The target is a DUF4398 domain-containing protein from a Bdellovibrionales bacterium.

Target sequence, possibly a single domain: MVALGLWGCASSPPVAEYAIARTALESAREKEAARYASGYWHRAEEYYRKGEKAFQDSDFNGARGYFERARIFAEKAENSTRLKLFQTGEGIP

Starting nanobody, numbered sequentially along the chain: QVQLQESGGGLVQPGGSLRLSCAASGSISSIEAIGWYRQPPGKQREWVATITNEGIIIYADSVKGRFAISRDNAKNTVYLQMNDLKPEDTAVYYCNAWRRGRLSWGQGTQVTVSS

Co-folded model of the target and the binder:
Amino acid sequence: MVALGLWGCASSPPVAEYAIARTALESAREKEAARYASGYWHRAEEYYRKGEKAFQDSDFNGARGYFERARIFAEKAENSTRLKLFQTGEGIP
Amino acid sequence: QVQLQESGGGLVQPGGSLRLSCAASGSISSIEAIGWYRQPPGKQREWVATITNEGIIIYADSVKGRFAISRDNAKNTVYLQMNDLKPEDTAVYYCNAWRRGRLSWGQGTQVTVSS
């Protein structure tokens, strides 16, 4: 299915970016990234909150940018967490 | 995967009202956002309204004040109440849903506003 109109309109709401950012934050939270990668996690949360405010204010271009940054930092937080757990031998259940 | 089914479309006279339903066959509790879109005859599909899991509701300018989106979690259904319908509202209406970063579309329901 092709989501026509969503990809070519700058004033379109950034629903995709919102959904992907939420998923990335939830994935990182489930891995305890707030504990093991707090810097990246804090940045991700900060950008996500800014994205939500911009979304509520109908600033869709701003919200899109904030959600994209939130996703990026959530992914960094999760990756950093996995590396730390591997390096410390935290591979047990 | 979320499976979505629209219903409630039909033929209505200008100034009339219709209520569209978007029923989800899976759990709605993990859905990040549900949106309504429409494809008028011979035109590209356009965004109409969105409701997020956190309660953010936004509308396209062309429908503000006439359409209202709402959500019934007990029935796993999202509604689009359409009031003061105009011939230019004639379209196939689709709902979609984002769940866990993945997009699903319904098959559409026809709304025709004509004398």

All structures and binding effects here are computed estimates that only experiments could confirm.

## Trial 1

The parent, the best design so far, is initially the starting nanobody. In CDR2, its Glu54 forms a salt bridge with target Arg22 and hydrogen-bonds to target Tyr48, while Ile56 rests against target Gln56. In CDR3, Trp98 covers target Val15, Ala16 and Ala19. Does a variant with Glu54 to Trp, Ile56 to Gly and Trp98 to Tyr outperform the parent?

Prediction: No, they perform alike, and the parent stays. In a shifted pose, Trp54 keeps the hydrogen bond and lies against target Tyr18, Ala19 and Arg22, perhaps offsetting the lost salt bridge. Gly56 only grazes the target, and Tyr98 covers the same patch as tryptophan.

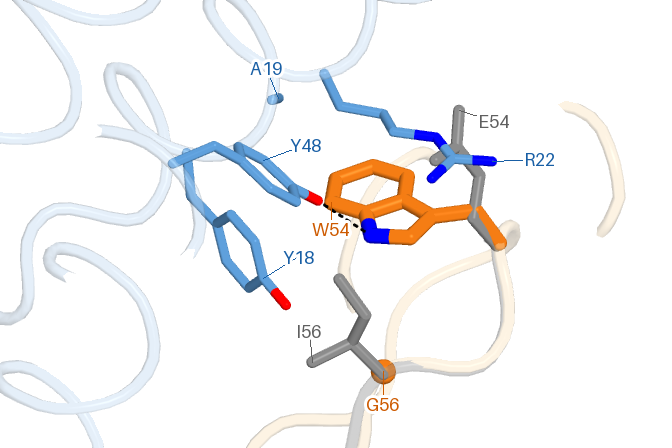
Glu54 to Trp and Ile56 to Gly near target Tyr18, Ala19, Arg22 and Tyr48, with old side chains gray, new ones orange and target residues blue. In every panel, a dashed line is a polar contact in that particular model; the text goes by what most predictions agree on, which may be fewer bonds.

## Trial 2

The binder's Thr50, in CDR2, touches target Val15. Its Glu54, though paired with target Arg22, sits near the like charge of target Glu52. Do Thr50 to Asn and Glu54 to Ser bring stronger binding?

Prediction: No; binding matches the parent, which stays. The pose shifts, Asn50 still meets target Val15, and Ser54 hydrogen-bonds to target Glu52. Trading repulsion for a hydrogen bond may compensate for the salt bridge.

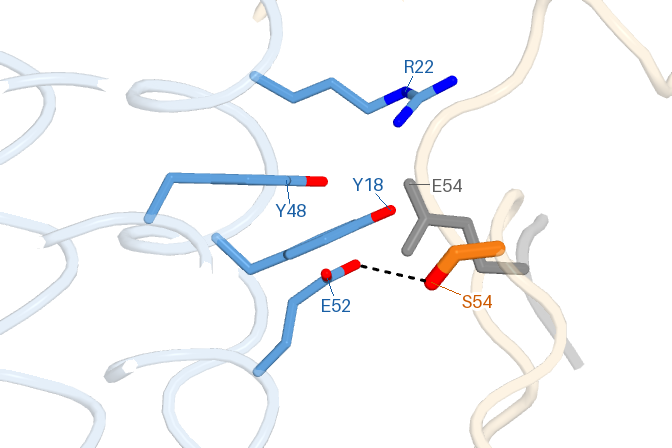
Glu54 to Ser near target Tyr18, Arg22, Tyr48 and Glu52.

## Trial 3

The binder's Glu54 lies between target Arg22 and Glu52, and Arg100 in CDR3 brushes target Thr23. Are Glu54 to Lys and Arg100 to Met harmful or helpful?

Prediction: Harmful, and no reliable pose emerges. Lysine might repel target Arg22, though the two changes cannot be separated.

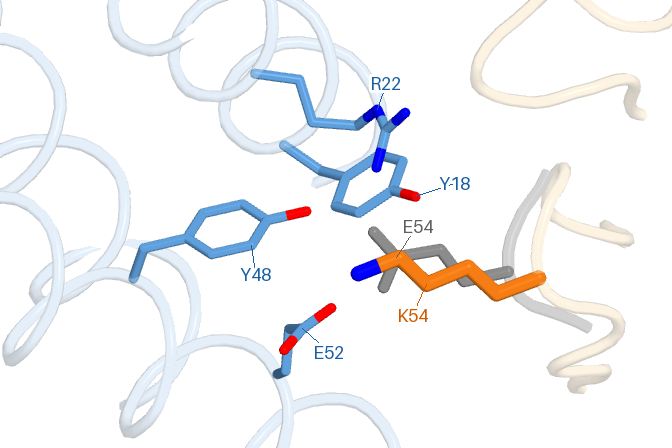
Glu54 to Lys near target Tyr18, Arg22, Tyr48 and Glu52.

## Trial 4

In CDR2, Thr50 contacts target Val15, Thr52 target Tyr18, and Ile58 target Phe55 and Phe60. Would Thr50 to Asp, Thr52 to Phe and Ile58 to Phe make the binder better?

Prediction: Probably not; it looks far worse, with no dependable placement. A charge against valine could be costly, as could crowding from two new rings.

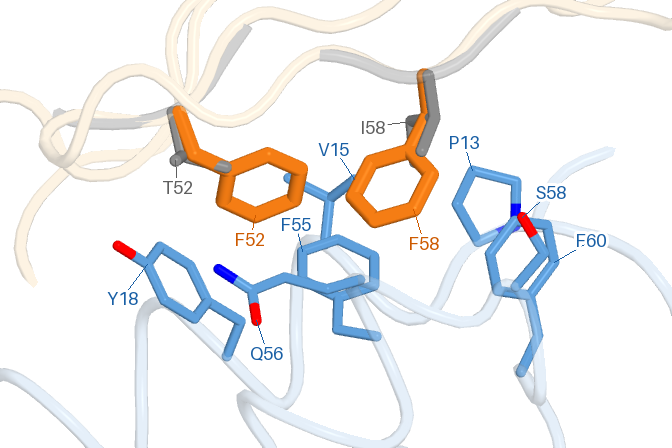
Ile58 to Phe and Thr52 to Phe near target Val15, Tyr18, Phe55 and Phe60.

## Trial 5

The binder's Thr52 leans on target Tyr18, and its Ile56 on target Gln56. Does a variant with Thr52 to Trp and Ile56 to Val outperform the parent?

Prediction: No, it underperforms badly, and its pose is uncertain. Valine removes just one carbon, so tryptophan's bulk is the likelier cause.

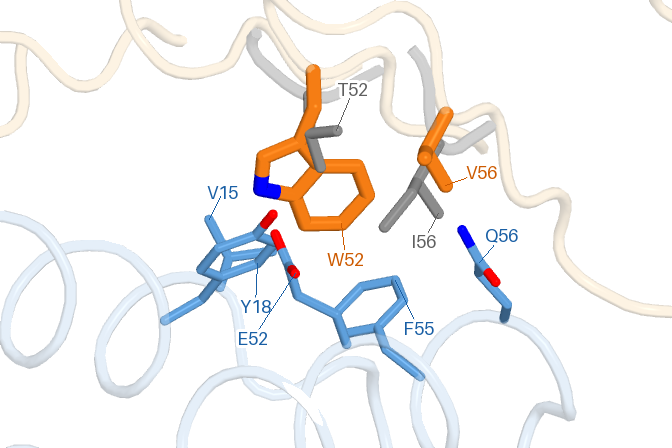
Thr52 to Trp and Ile56 to Val near target Tyr18, Phe55 and Gln56.

## Trial 6

Glu32, in CDR1, lies against target Ala19 and Arg22 and hydrogen-bonds to target Thr23. Does Glu32 to Trp strengthen binding?

Prediction: No; binding matches the parent, which stays. In a shifted pose, Trp32 covers target Tyr18, Ala19 and Arg22. The added packing may simply balance the lost hydrogen bond.

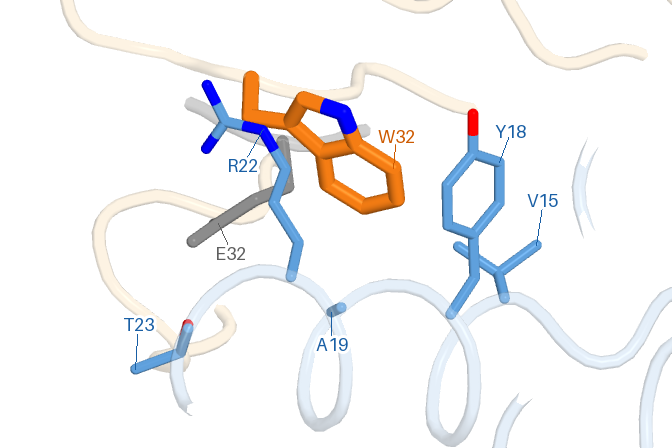
Glu32 to Trp near target Tyr18, Ala19, Arg22 and Thr23.

## Trial 7

The binder's Thr52 packs against only target Tyr18. Is Thr52 to Leu harmful or helpful?

Prediction: Helpful, and this variant becomes the parent. Leu52 reaches both Tyr18 and Phe55 of the target. As the pose shifts, target Tyr18 also gains packing from binder Ala33 and hydrogen bonds with binder Glu54 and the Glu32 backbone. Leucine seems to offer enough nonpolar reach to join the two rings without crowding them.

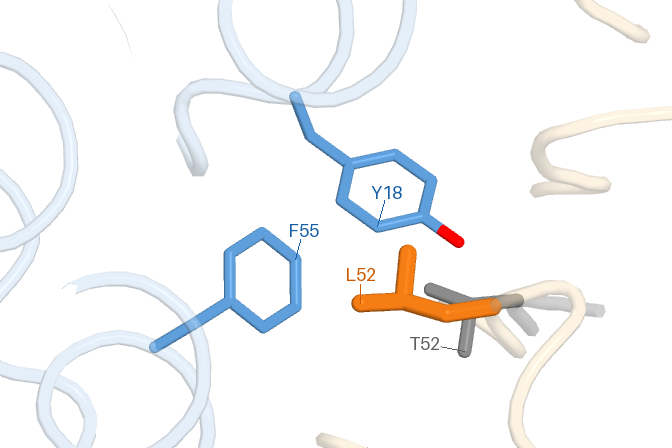
Thr52 to Leu beside target Tyr18 and Phe55.

## Trial 8

The binder's Glu32 now contacts target Tyr18, Ala19 and Thr23. Its Ile56 touches target Glu52 and Gln56, and Arg100 skims target Thr23. Would Glu32 to Asp, Ile56 to Val and Arg100 to Gly make the binder better?

Prediction: Probably, yes, and all three carry forward. Asp32 gives up the hydrogen bonds but forms a salt bridge with target Arg22, despite nearby target Glu26. Val56 retains target Gln56, and Gly100 makes little contact. The new charge pair may contribute, but no change is tested alone.

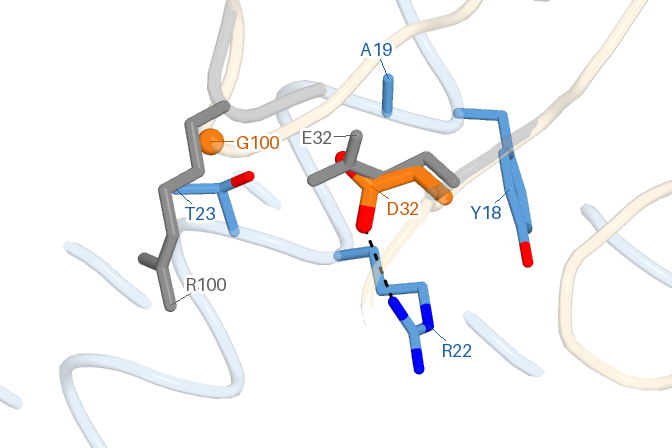
Glu32 to Asp and Arg100 to Gly near target Tyr18, Ala19, Arg22 and Thr23.

## Trial 9

Ser30, in CDR1, has no lasting target contact, while binder Leu52 spans target Tyr18 and Phe55. Does a variant with Ser30 to Gly and Leu52 to Asp outperform the parent?

Prediction: No, it falls far short. The binder docks differently, with Asp52 against target Val15 and Gly30 still disengaged. A carboxylate is probably a poor partner for the two rings.

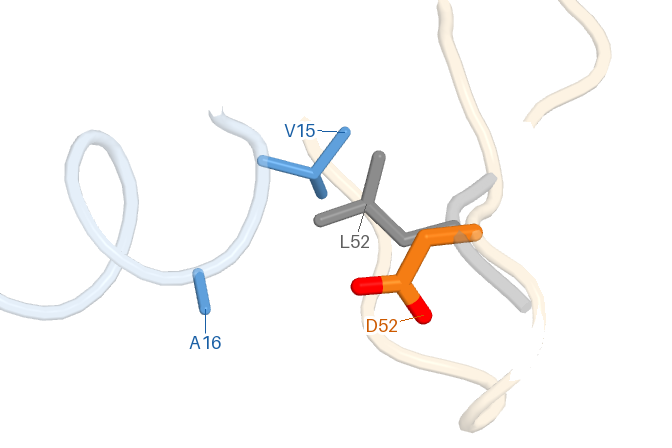
Leu52 to Asp near target Val15 and Ala16.

## Trial 10

Ala33 in CDR1 and Leu52 in CDR2 both press on target Tyr18, and Leu52 also meets target Phe55. Do Ala33 to Val and Leu52 to Phe bring stronger binding?

Prediction: No, binding weakens sharply, without a clear pose. Both changes add bulk around the same tyrosine and may overfill the space.

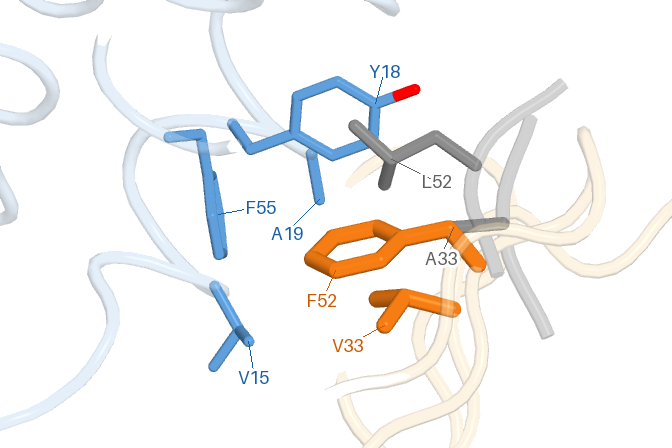
Leu52 to Phe and Ala33 to Val near target Val15, Tyr18, Ala19 and Phe55.

## Trial 11

The binder's Ile58 nestles against target Pro13, Phe55 and Phe60, and its Trp98 covers target Val15, Ala16 and Ala19. Are Ile58 to Phe and Trp98 to Asp harmful or helpful?

Prediction: Very harmful, leaving no trustworthy pose. Aspartate would put a charge on a nonpolar helix face, and phenylalanine may fit poorly; either could be responsible.

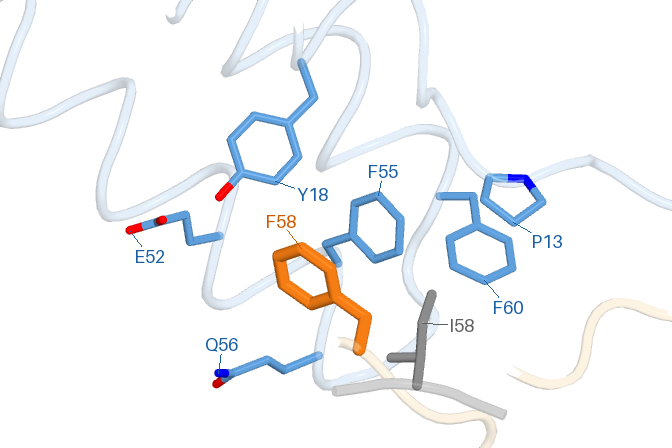
Ile58 to Phe near target Pro13, Phe55 and Phe60.

## Trial 12

The binder's Gly100 makes glancing contact with target Thr23. Would Gly100 to Ala make the binder better?

Prediction: Probably not; it looks unchanged, so glycine stays. Ala100 touches the threonine just as lightly, suggesting a position at the interface's edge.

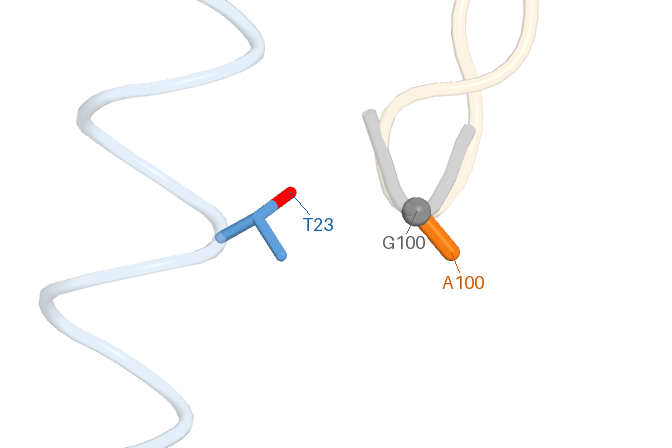
Gly100 to Ala beside target Thr23.

## Trial 13

The binder's Glu54 bonds with target Tyr18, Tyr48 and Arg22. Its Ile58 meets target Pro13, Phe55 and Phe60, and Trp98 the patch around target Ala16. Does a variant with Glu54 to Asp, Ile58 to Leu and Trp98 to Thr outperform the parent?

Prediction: No, it underperforms heavily and cannot be placed reliably. Three contact points are shortened or reshaped together, obscuring the cause.

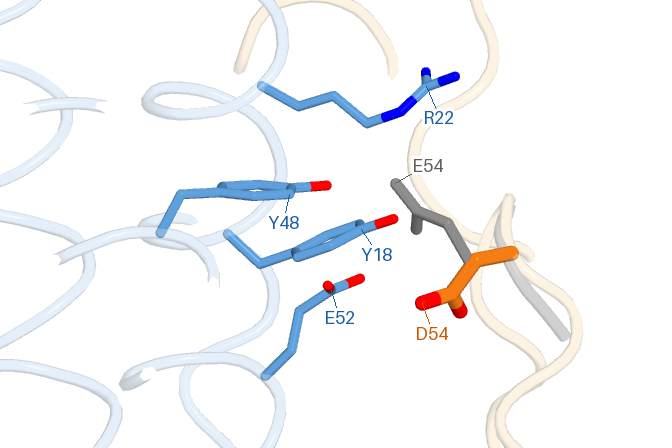
Glu54 to Asp near target Tyr18, Arg22, Tyr48 and Glu52.

## Trial 14

The binder's Glu54 hydrogen-bonds to target Tyr18 and Tyr48 and pairs with target Arg22. Does Glu54 to Asp alone strengthen binding?

Prediction: No, binding weakens greatly. Asp54 loses all three interactions yet stays near the like charge of target Glu52. Binder Ala33 and Asn53 also lose contact with target Tyr18. One carbon shorter, aspartate apparently suffers the repulsion without reaching the partners, which could suffice to explain the previous trial.

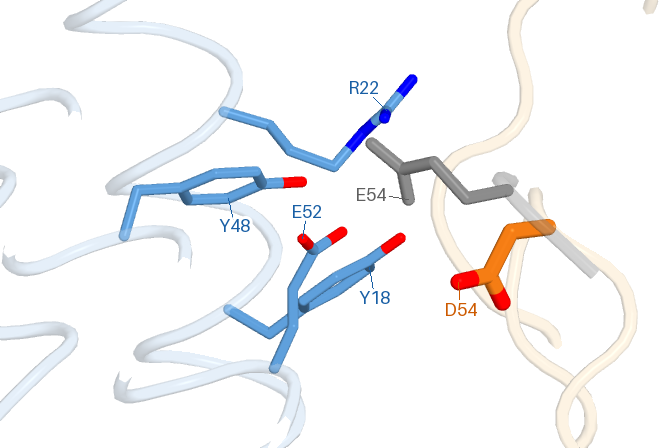
Glu54 to Asp among target Tyr18, Arg22, Tyr48 and Glu52.

## Trial 15

Gly101, in CDR3, hydrogen-bonds through its backbone to target Thr23. Is Gly101 to Asp harmful or helpful?

Prediction: Harmful. Asp101 lies against target Ile20, the backbone bond disappears, and binder Asp32 loses packing with target Arg22. A side chain here may disturb the loop's close approach.

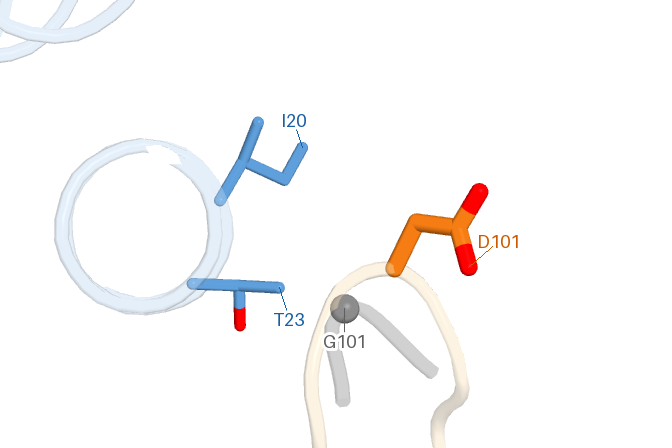
Gly101 to Asp near target Ile20 and Thr23.

## Trial 16

The binder's Ser30 has no regular partner, whereas its Leu52 rests on target Tyr18 and Phe55. Would Ser30 to Thr and Leu52 to Lys make the binder better?

Prediction: Probably not; it looks far worse, with no convincing pose. As with aspartate, a charge at this nonpolar contact is the main suspect.

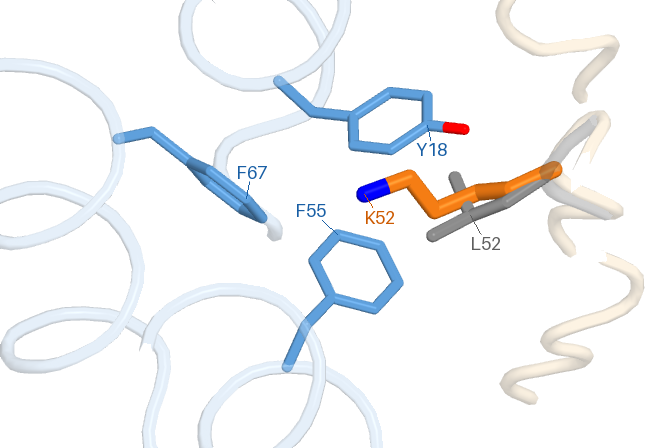
Leu52 to Lys near target Tyr18, Phe55 and Phe67.

## Trial 17

Ile31, in CDR1, makes no consistent contact. Binder Ile58 sits against target Pro13, Phe55 and Phe60, and Gly101 bonds to target Thr23. Does a variant with Ile31 to Leu, Ile58 to Leu and Gly101 to Val outperform the parent?

Prediction: No, it does much worse, and its pose is unresolved. Valine may disturb the loop as aspartate seemed to, and leucine's different branching may not suit position 58.

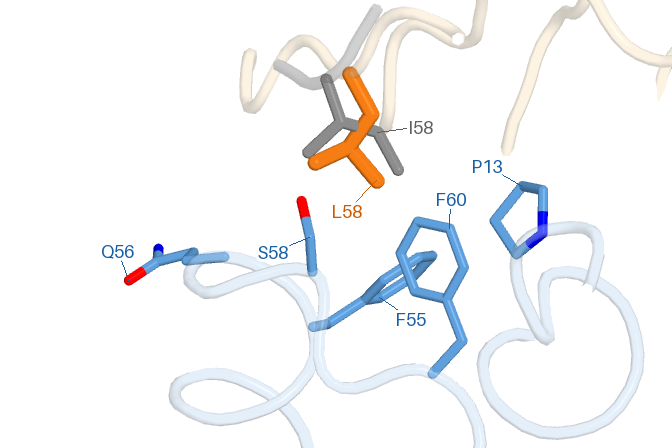
Ile58 to Leu near target Pro13, Phe55 and Phe60.

## Trial 18

The binder's Ile31 is disengaged, and its Thr50 now only brushes target Val15 and Phe55. Do Ile31 to Leu and Thr50 to Val bring stronger binding?

Prediction: Yes, stronger binding results, and both changes enter the parent. Val50 settles against target Val15, while Leu31 grazes target Arg22. Swapping a hydroxyl for a methyl plausibly suits this nonpolar spot, although neither change is isolated.

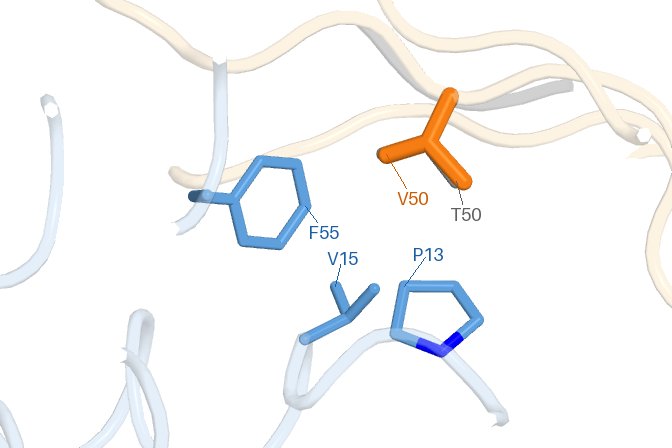
Thr50 to Val near target Pro13, Val15 and Phe55.

## Trial 19

The binder's Glu54 still links target Tyr18, Arg22 and Tyr48, close to target Glu52. Is Glu54 to Thr harmful or helpful?

Prediction: Harmful. Thr54 only skims target Tyr18 and Glu52. Binder Asn53 gains a hydrogen bond to target Tyr18 but loses target Arg22, and binder Ala33 loses its packing. Relieving repulsion apparently cannot repay these losses. Serine was tolerated earlier, but in another parent and alongside another change.

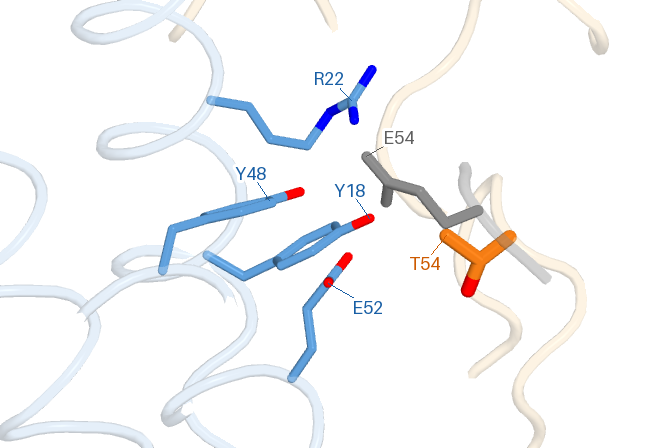
Glu54 to Thr near target Tyr18, Arg22, Tyr48 and Glu52.

## What the target wants

The best design comes from trial 18 and is predicted to bind far better than the start, with a confidently modelled interface. It carries Ile31 to Leu, Glu32 to Asp, Thr50 to Val, Thr52 to Leu, Ile56 to Val and Arg100 to Gly.

Final sequence: QVQLQESGGGLVQPGGSLRLSCAASGSISSLDAIGWYRQPPGKQREWVAVILNEGVIIYADSVKGRFAISRDNAKNTVYLQMNDLKPEDTAVYYCNAWRGGRLSWGQGTQVTVSS

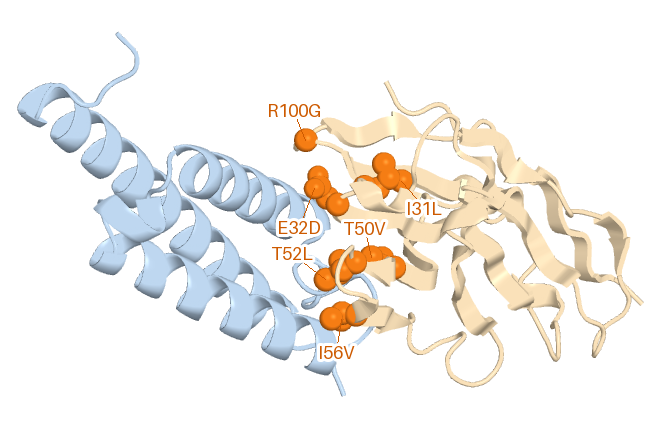
The final complex, with the target pale blue, the binder pale orange and side chains that differ from the start as orange spheres.

The predictions favor medium-sized aliphatic side chains in CDR2: Val50 on target Val15, Leu52 across target Tyr18 and Phe55, Val56 on target Phe55 and Gln56, and Ile58 against target Pro13, Phe55 and Phe60. Framework Trp47 adds packing on target Ser12, Pro13 and Phe60. Binder position 98 appears to need an aromatic ring over target Val15, Ala16 and Ala19.

They also favor polar partners for target Arg22, supplied by binder Asp32, Asn53 and Glu54. Once Leu52 is present, glutamate's length seems important at 54, where it also reaches target Tyr18 and Tyr48. Small residues suit binder positions 33 and 101, while 100 accepts glycine or alanine.

The clearest things to avoid are shortening binder Glu54 in the final pose and putting aspartate at 101. Charges or aromatic rings at binder position 52, replacements for Ile58, and small polar residues at 98 also look unfavorable, though each was tried only alongside other changes.